The starting design was a 124-residue nanobody whose CDR2 and CDR3 loops lay against YhcF, a GntR-family DNA-binding transcriptional regulator from Actinomycetes. The target sequence may represent a single domain of that protein. All structures and binding effects described here are model predictions, not experimental findings.

Target: MITVHPNSGIPPYEQIRRQLQELIHTGQLLHGTRLPTVRRLAADLGLASNTVARAYRELESDGIVETRGRAGTIVAFSNDQARSDVEMAAADFAALTRRLGVQPTHAIQMVEIALREATA

Starting nanobody: QVQLVESGGGLVQPGGSLRLSCAASGFTFGNYSLAWFRQAPGKEREGVSWLLEFLGLKTYVDSVKDRFTISRHNANNTVYLQMNMLKPEDTAIYYCAADNIYNDDYSDDEFEYWGQGTQVTVSS

This is the structural model for those sequences.
């Protein structure tokens, strides 16, 4: 599931950070899940503890995980919260389109274009 | 009450194969990292292979890559080390070890629980 390639051109801490973030965002690591200690993961990967610690700190800086003292590092990202935020934004958009008289089919097309441009 | 019992050691000729077993009891595998270590006469104990089930991670020391495979059988709480293309340099006592993935204890042996070991002898 997680692999670190020392010759990939991407620093090991960034590889770890990206792969953990992907597991969390895809729901493979659920909100409230406790991560292995920095020491354990670093030893099992054959990396310095500071490398794994940096990955954890960057995930915490982005709000993906949270450090709770002796309880360790906990997944803080929730798909339910992200879904609720997007649902609220969609309701706001729908209200705007009604107020301005935009046809629903045109409003849908506007969202499709915006999503394609966001992935470009 | 964590207990680890190794088996499968023995005498084998160079180029041969053995499969070591580590029967584990007293814990849930998802909360533990498991590893195989070995100690040759007059040498320091060294790590051979690591299994972190939580992340699906398997790691090997360079000297055994492509020859050894660590695996776990879900139904029987057993970790295996398949050892192929054995060399005289692989002669050692092999230990199974386990550590809780949340343990940050200062009394710091890398692994908290150890088996008694099983002898592997590769001799021409």
């Amino acid at each position: 599931m997680i692999t670190v390639h020392p010759n990939s051109g991407i620093p090991p801490y960034e590889q770890i950070r990206r792969q953990l973030q992907e597991l969390i965002h895809t729901g493979q690591l659920l909100h409230g899940t406790r991560l292995p200690t920095v020491r354990r993961l670093a030893a099992d990967l054959g990396l310095a503890s500071n490398t794994v610690a940096r990955a954890y700190r960057e995930l915490e800086s982005d709000g993906i995980v949270e450090t709770r003292g002796r309880a360790g590092t906990i997944v803080a990202f929730s798909n339910d919260q992200a879904r609720s935020d997007v649902e609220m934004a969609a309701a706001d958009f729908a209200a705007l389109t009604r107020r301005l008289g935009v046809q629903p089919t045109h409003a849908i097309q506007m969202v499709e274009i915006a999503l394609r441009e966001a992935t470009a | 009450q964590v207990q680890l019992v190794e088996s499968g050691g023995g005498l084998v000729q160079p180029g041969g194969s053995l499969r070591l077993s580590c029967a584990a009891s007293g814990f849930t595998f998802g909360n533990y990292s498991l590893a195989w270590f070995r100690q040759a006469p007059g040498k320091e104990r060294e790590g051979v292979s690591w299994l972190l089930e939580f992340l699906g991670l398997k790691t090997y020391v360079d000297s055994v890559k492509d020859r050894f495979t660590i695996s776990r059988h879900n139904a029987n709480n057993t970790v295996y080390l398949q050892m192929n293309m054995l060399k005289p340099e692989d002669t050692a006592i092999y230990y199974c070890a386990a550590d809780n993935i949340y343990n940050d204890d200062y009394s710091d042996d890398e692994f908290e629980y150890w088996g008694q070991g099983t002898q592997v002898t590769v001799s021409s």

Residues are numbered sequentially along each chain, without an antibody numbering scheme. In the binder's CDR2, F54, L55 and L57 covered a largely nonpolar patch that included target I2, L29, P36, L41 and L45. Binder S33, in CDR1, hydrogen-bonded to target D44, and binder T59 bonded to that residue's backbone. CDR3 followed the target loop from R34 to T37 and met the helical residues R39 and R40.

Each mutant was made from the best design available at the time, called the reference, and compared with it.

## Mutant 1: D99N+I101Q

D99N+I101Q in the binder was predicted to weaken binding greatly. In the reference, D99 of CDR3 formed salt bridges with target R39 and R40. Binder I101 rested against target P36 and R40, and its backbone hydrogen-bonded to that of T37.

The mutant could not be placed reliably on the target. Asparagine lacks the charge needed for a salt bridge, and glutamine puts a polar group beside the proline ring. Either change, or both, may have been responsible.

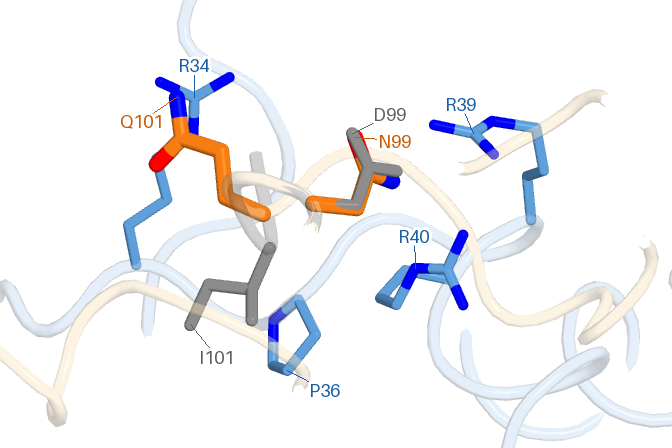
D99N and I101Q overlaid on the earlier pose, with old side chains in gray, new ones in orange and target R34, P36, R39 and R40 in blue. Dashes in these pictures mark polar contacts in a single prediction; the text goes by what most predictions agree on, which may be fewer bonds.

## Mutant 2: N103D

Our model estimated that N103D diminished binding. The backbone of this CDR3 residue hydrogen-bonded to target R39 both before and after the mutation. Binder D104 also gained contact with target T37, and the backbone of binder Y106 bonded to R39.

These contacts did not explain the loss. An acid near an arginine might seem attractive, but the new aspartate formed no salt bridge, and the starting design remained the reference.

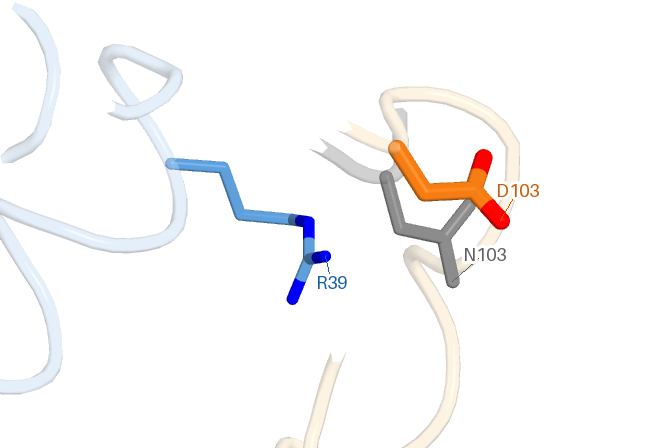
N103D beside target R39.

## Mutant 3: L55I+F111W

For L55I+F111W, predicted binding deteriorated sharply relative to the reference. L55 of CDR2 had nestled against target I2 and L41, while F111 of CDR3 had lain against target R40. No dependable complex emerged for the mutant.

Both mutations preserved hydrophobic character but altered shape: isoleucine branches closer to the backbone than leucine, and tryptophan is bulkier than phenylalanine. A poor fit at either site could have accounted for the result.

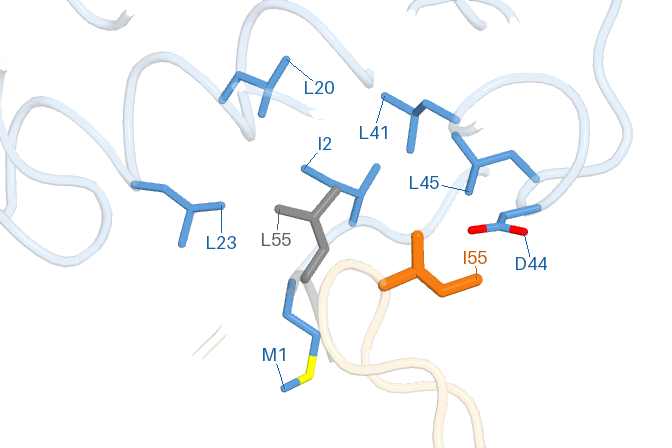
L55I among target M1, I2, L20, L23, L41, D44 and L45.

## Mutant 4: G56I+N103H

G56I+N103H was predicted to weaken binding to the target severely. Binder G56, in CDR2, had only grazed target M1, and binder N103 had bonded through its backbone to target R39. The mutant's position on the target was uncertain.

Glycine permits backbone angles that isoleucine disfavors, so CDR2 may have been strained. Histidine might also have disturbed CDR3, and the pair gave no way to separate these possibilities.

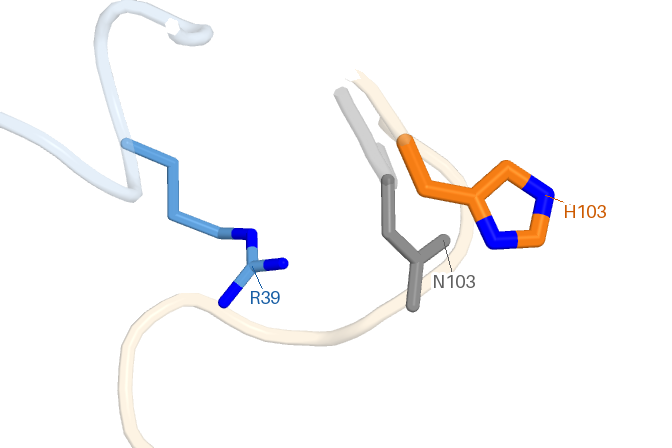
N103H overlaid on the earlier pose near target R39.

## Mutant 5: L57D

The model estimated that L57D diminished binding greatly. Binder L57, in CDR2, had leaned against target D44 and L45, but with aspartate there the model found no convincing arrangement.

The mutation replaced a nonpolar contact with a negative charge beside both a leucine and another acid. Lost hydrophobic packing and repulsion from D44 were plausible causes.

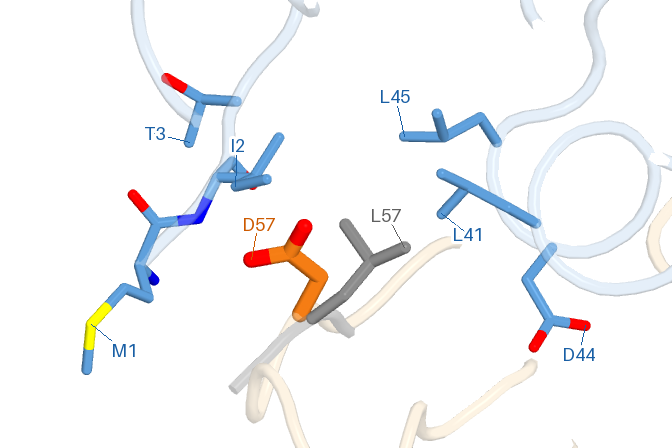
L57D overlaid on the earlier pose, with target M1, I2, T3, L41, D44 and L45.

## Mutant 6: L52N+F54W

With L52N+F54W, predicted binding fell far below that of the reference. Within CDR2, L52 had made marginal contact with target L41 and D44, and F54 had covered target L29, T33 and P36.

The mutant had no well-defined binding position. Asparagine may have been too polar for its surroundings, or tryptophan too large, but neither was tested alone. The starting design was retained.

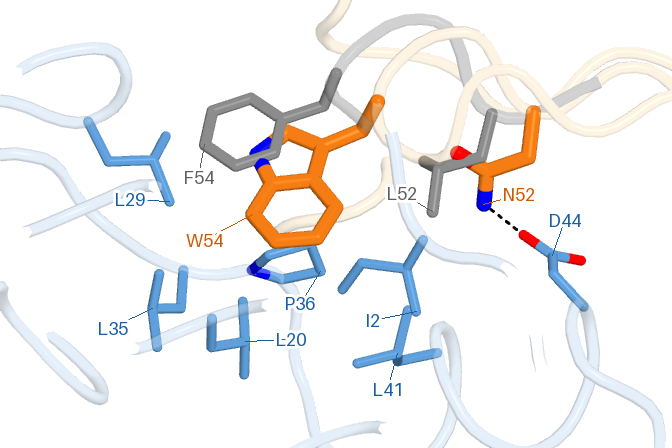
L52N and F54W with target I2, L20, L29, L35, P36, L41 and D44.

## Mutant 7: L57I+Y102W

L57I+Y102W in the binder was predicted to strengthen binding. Isoleucine at 57 kept the contact with target L45 and exchanged D44 for I2, giving it more suitable, nonpolar partners. Nearby, binder L55 gained target L29 and P36, and binder L52 settled against target D44.

In CDR3, Y102 had touched target R34 and L35 and hydrogen-bonded to the R34 backbone. W102 still lay against R34 and bonded to the backbones of both residues. Either loop could have supplied the gain. Both mutations were carried forward in the new reference.

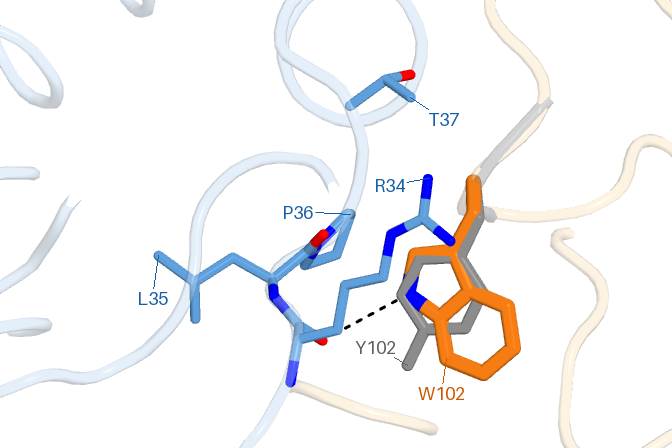
Y102W alongside target R34, L35, P36 and T37.

## Mutant 8: I57Q

Our model estimated that I57Q reduced binding substantially. Glutamine preserved the contacts with target I2 and L45 and added a hydrogen bond to the I2 backbone, while binder F54 gained target L35. However, binder L55 lost its own backbone hydrogen bond with I2, along with its packing against target P36 and L41.

The new bond thus appeared to come at the expense of a well-seated neighbor. Together with L57D, this suggested that position 57 needed a nonpolar side chain, and isoleucine was kept.

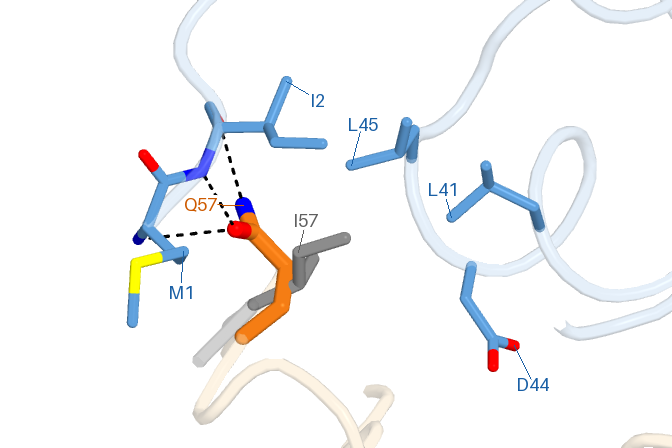
I57Q among target M1, I2, L41, D44 and L45.

## Mutant 9: E110T

For E110T, predicted binding deteriorated steeply. In this reference, E110 of CDR3 lay only at the fringe of target R39 and R40, yet the mutant could not be docked with confidence.

Such light contact did not explain so large an effect. Glutamate may have offered longer-range attraction to the arginines or helped to hold the loop's shape.

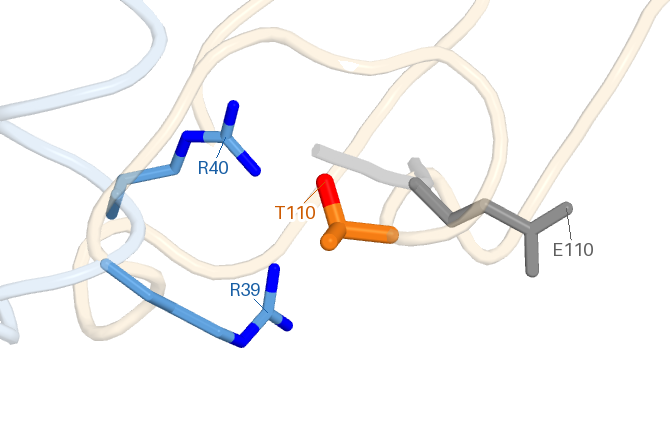
E110T overlaid on the earlier pose near target R39 and R40.

## Mutant 10: Y106I

Y106I was predicted to weaken binding to the target greatly. Binder Y106, in CDR3, had merely brushed target R39, and the mutant yielded no trustworthy complex.

Again, the contacts offered no clear reason. The reference stayed at L57I+Y102W.

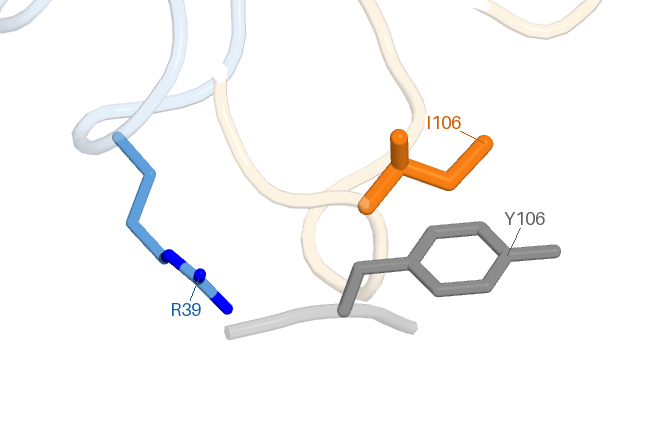
Y106I beside target R39.

## Mutant 11: F54I+Y106V

The model estimated that F54I+Y106V boosted binding. Where binder F54 had spanned target L29, T33 and P36, the smaller I54 touched only P36, which binder L52 now reached as well. V106 packed against target R39, which the tyrosine had scarcely met.

The smaller side chains may have let the loops settle more closely, although neither mutation was isolated. The contrast with Y106I remained unexplained, since valine and isoleucine are chemically similar and position 54 also differed. This mutant became the reference.

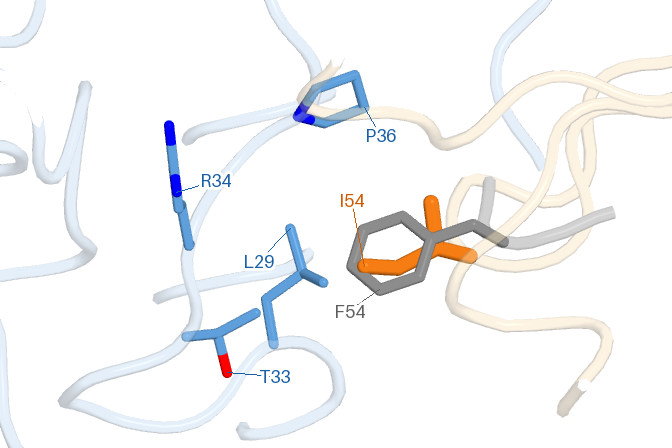
F54I with target L29, T33, R34 and P36.

## Mutant 12: L52M

With L52M, predicted binding improved relative to the reference. Leucine at this CDR2 position had contacted target P36. Methionine retained that contact and extended to target R40, L41 and D44.

Its longer, unbranched and flexible side chain probably filled the space between the target's loop and helix more completely. Because this was a single mutation, the gain could be assigned to it, and M52 was carried forward.

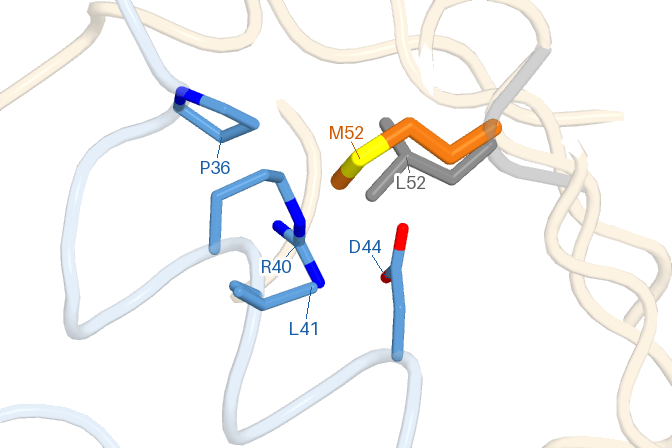
L52M among target P36, R40, L41 and D44.

## Mutant 13: I57L+N103F

I57L+N103F in the binder was predicted to weaken binding drastically. I57 had sat against target I2 and L45, and the N103 backbone had bonded to target R39. The mutant's placement was unresolved.

Leucine had been compatible with the starting interface, which cast more suspicion on the bulky phenylalanine, though without isolating it. Every mutant that replaced N103 had now fared worse, hinting at a role in shaping CDR3. Neither mutation was kept.

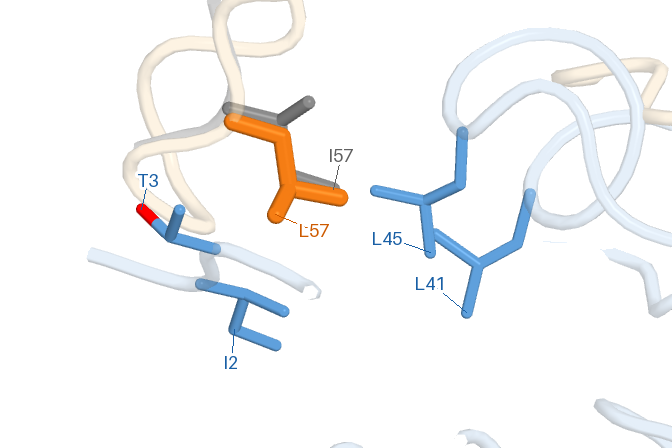
I57L overlaid on the earlier pose, with target I2, T3, L41 and L45.

## Mutant 14: W102Y

Our model estimated that W102Y left binding essentially unchanged. The restored tyrosine kept the hydrogen bond to the backbone of target R34 and lost that to L35, but lay against R34, L35 and P36. The backbones of binder D105 and D108 gained bonds to target R39, and that of binder D109 to R40.

Either aromatic residue therefore seemed adequate. This suggested that L57I had supplied much of the gain in mutant 7, although the background had since changed. The reference retained W102.

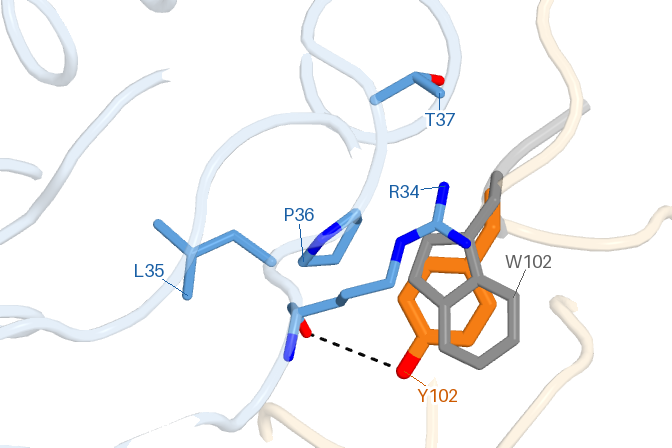
W102Y alongside target R34, L35, P36 and T37.

## Mutant 15: L55Y+W102V

For L55Y+W102V, predicted binding dropped far below that of the reference. Binder L55 had been surrounded by target I2, L20, L29, P36 and L41, with its backbone bonded to that of I2. Binder W102 had bonded to the backbones of target R34 and L35.

No credible complex was obtained. Tyrosine may have overfilled the nonpolar pocket, while valine offered neither a broad ring nor a side-chain hydrogen-bond donor. Their separate effects were unknown, and the reference stood.

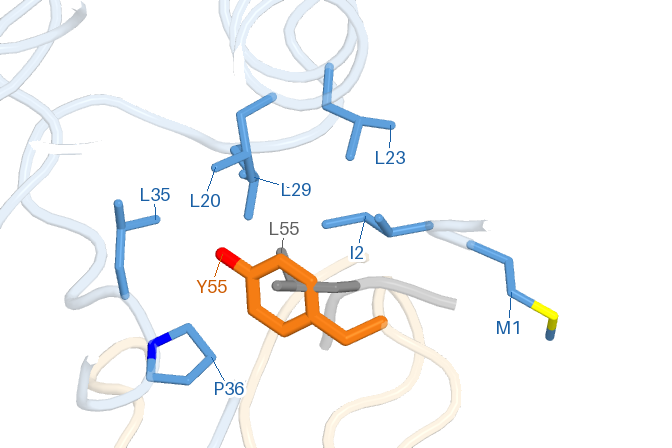
L55Y among target M1, I2, L20, L23, L29, L35 and P36.

## The final design and the target's preferences

The best design was mutant 12, which carried L52M+F54I+L57I+Y102W+Y106V. It had a confidently modelled interface and was predicted to bind far better than the starting nanobody.

Final nanobody: QVQLVESGGGLVQPGGSLRLSCAASGFTFGNYSLAWFRQAPGKEREGVSWLMEILGIKTYVDSVKDRFTISRHNANNTVYLQMNMLKPEDTAIYYCAADNIWNDDVSDDEFEYWGQGTQVTVSS

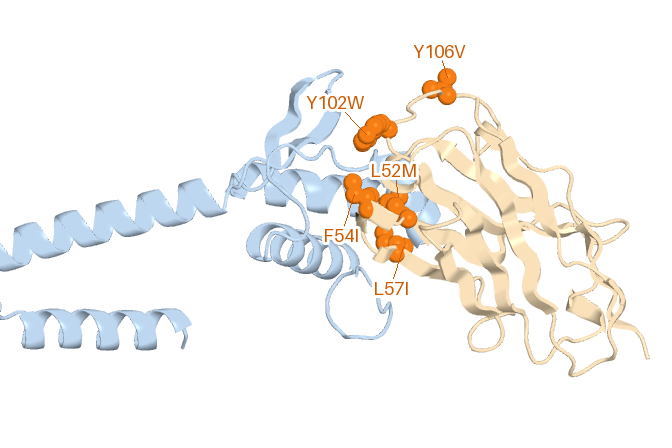
The final complex, with the target in pale blue, the binder in pale orange and side chains differing from the start as orange spheres.

On the target's nonpolar patch, the predictions favored well-fitted aliphatic side chains from CDR2: a flexible methionine at 52, leucine in the pocket at 55 and isoleucine at 57. Isoleucine was also accommodated at 54, where it finally rested on target L29. Around this patch, binder S33 and T59 hydrogen-bonded to target D44, and binder W50 lay against it.

Along the target's loop and its arginines R39 and R40, the favored designs kept the salt-bridging D99, nonpolar I101 and F111, and a hydrogen-bonding aromatic residue at 102. They also kept N103 and E110, although both bonded through their backbones in the final complex.

The predictions argued against aspartate or glutamine at 57, an added acid at 103 and threonine at 110, and position 106 was sensitive in ways its contacts did not explain. Evidence from paired mutations also advised caution about neutralizing D99, reshaping L55, replacing G56 or adding bulk at 54, 103 or 111. Overall, they favored close nonpolar packing by CDR2 while preserving the charges and backbone hydrogen bonds of CDR3.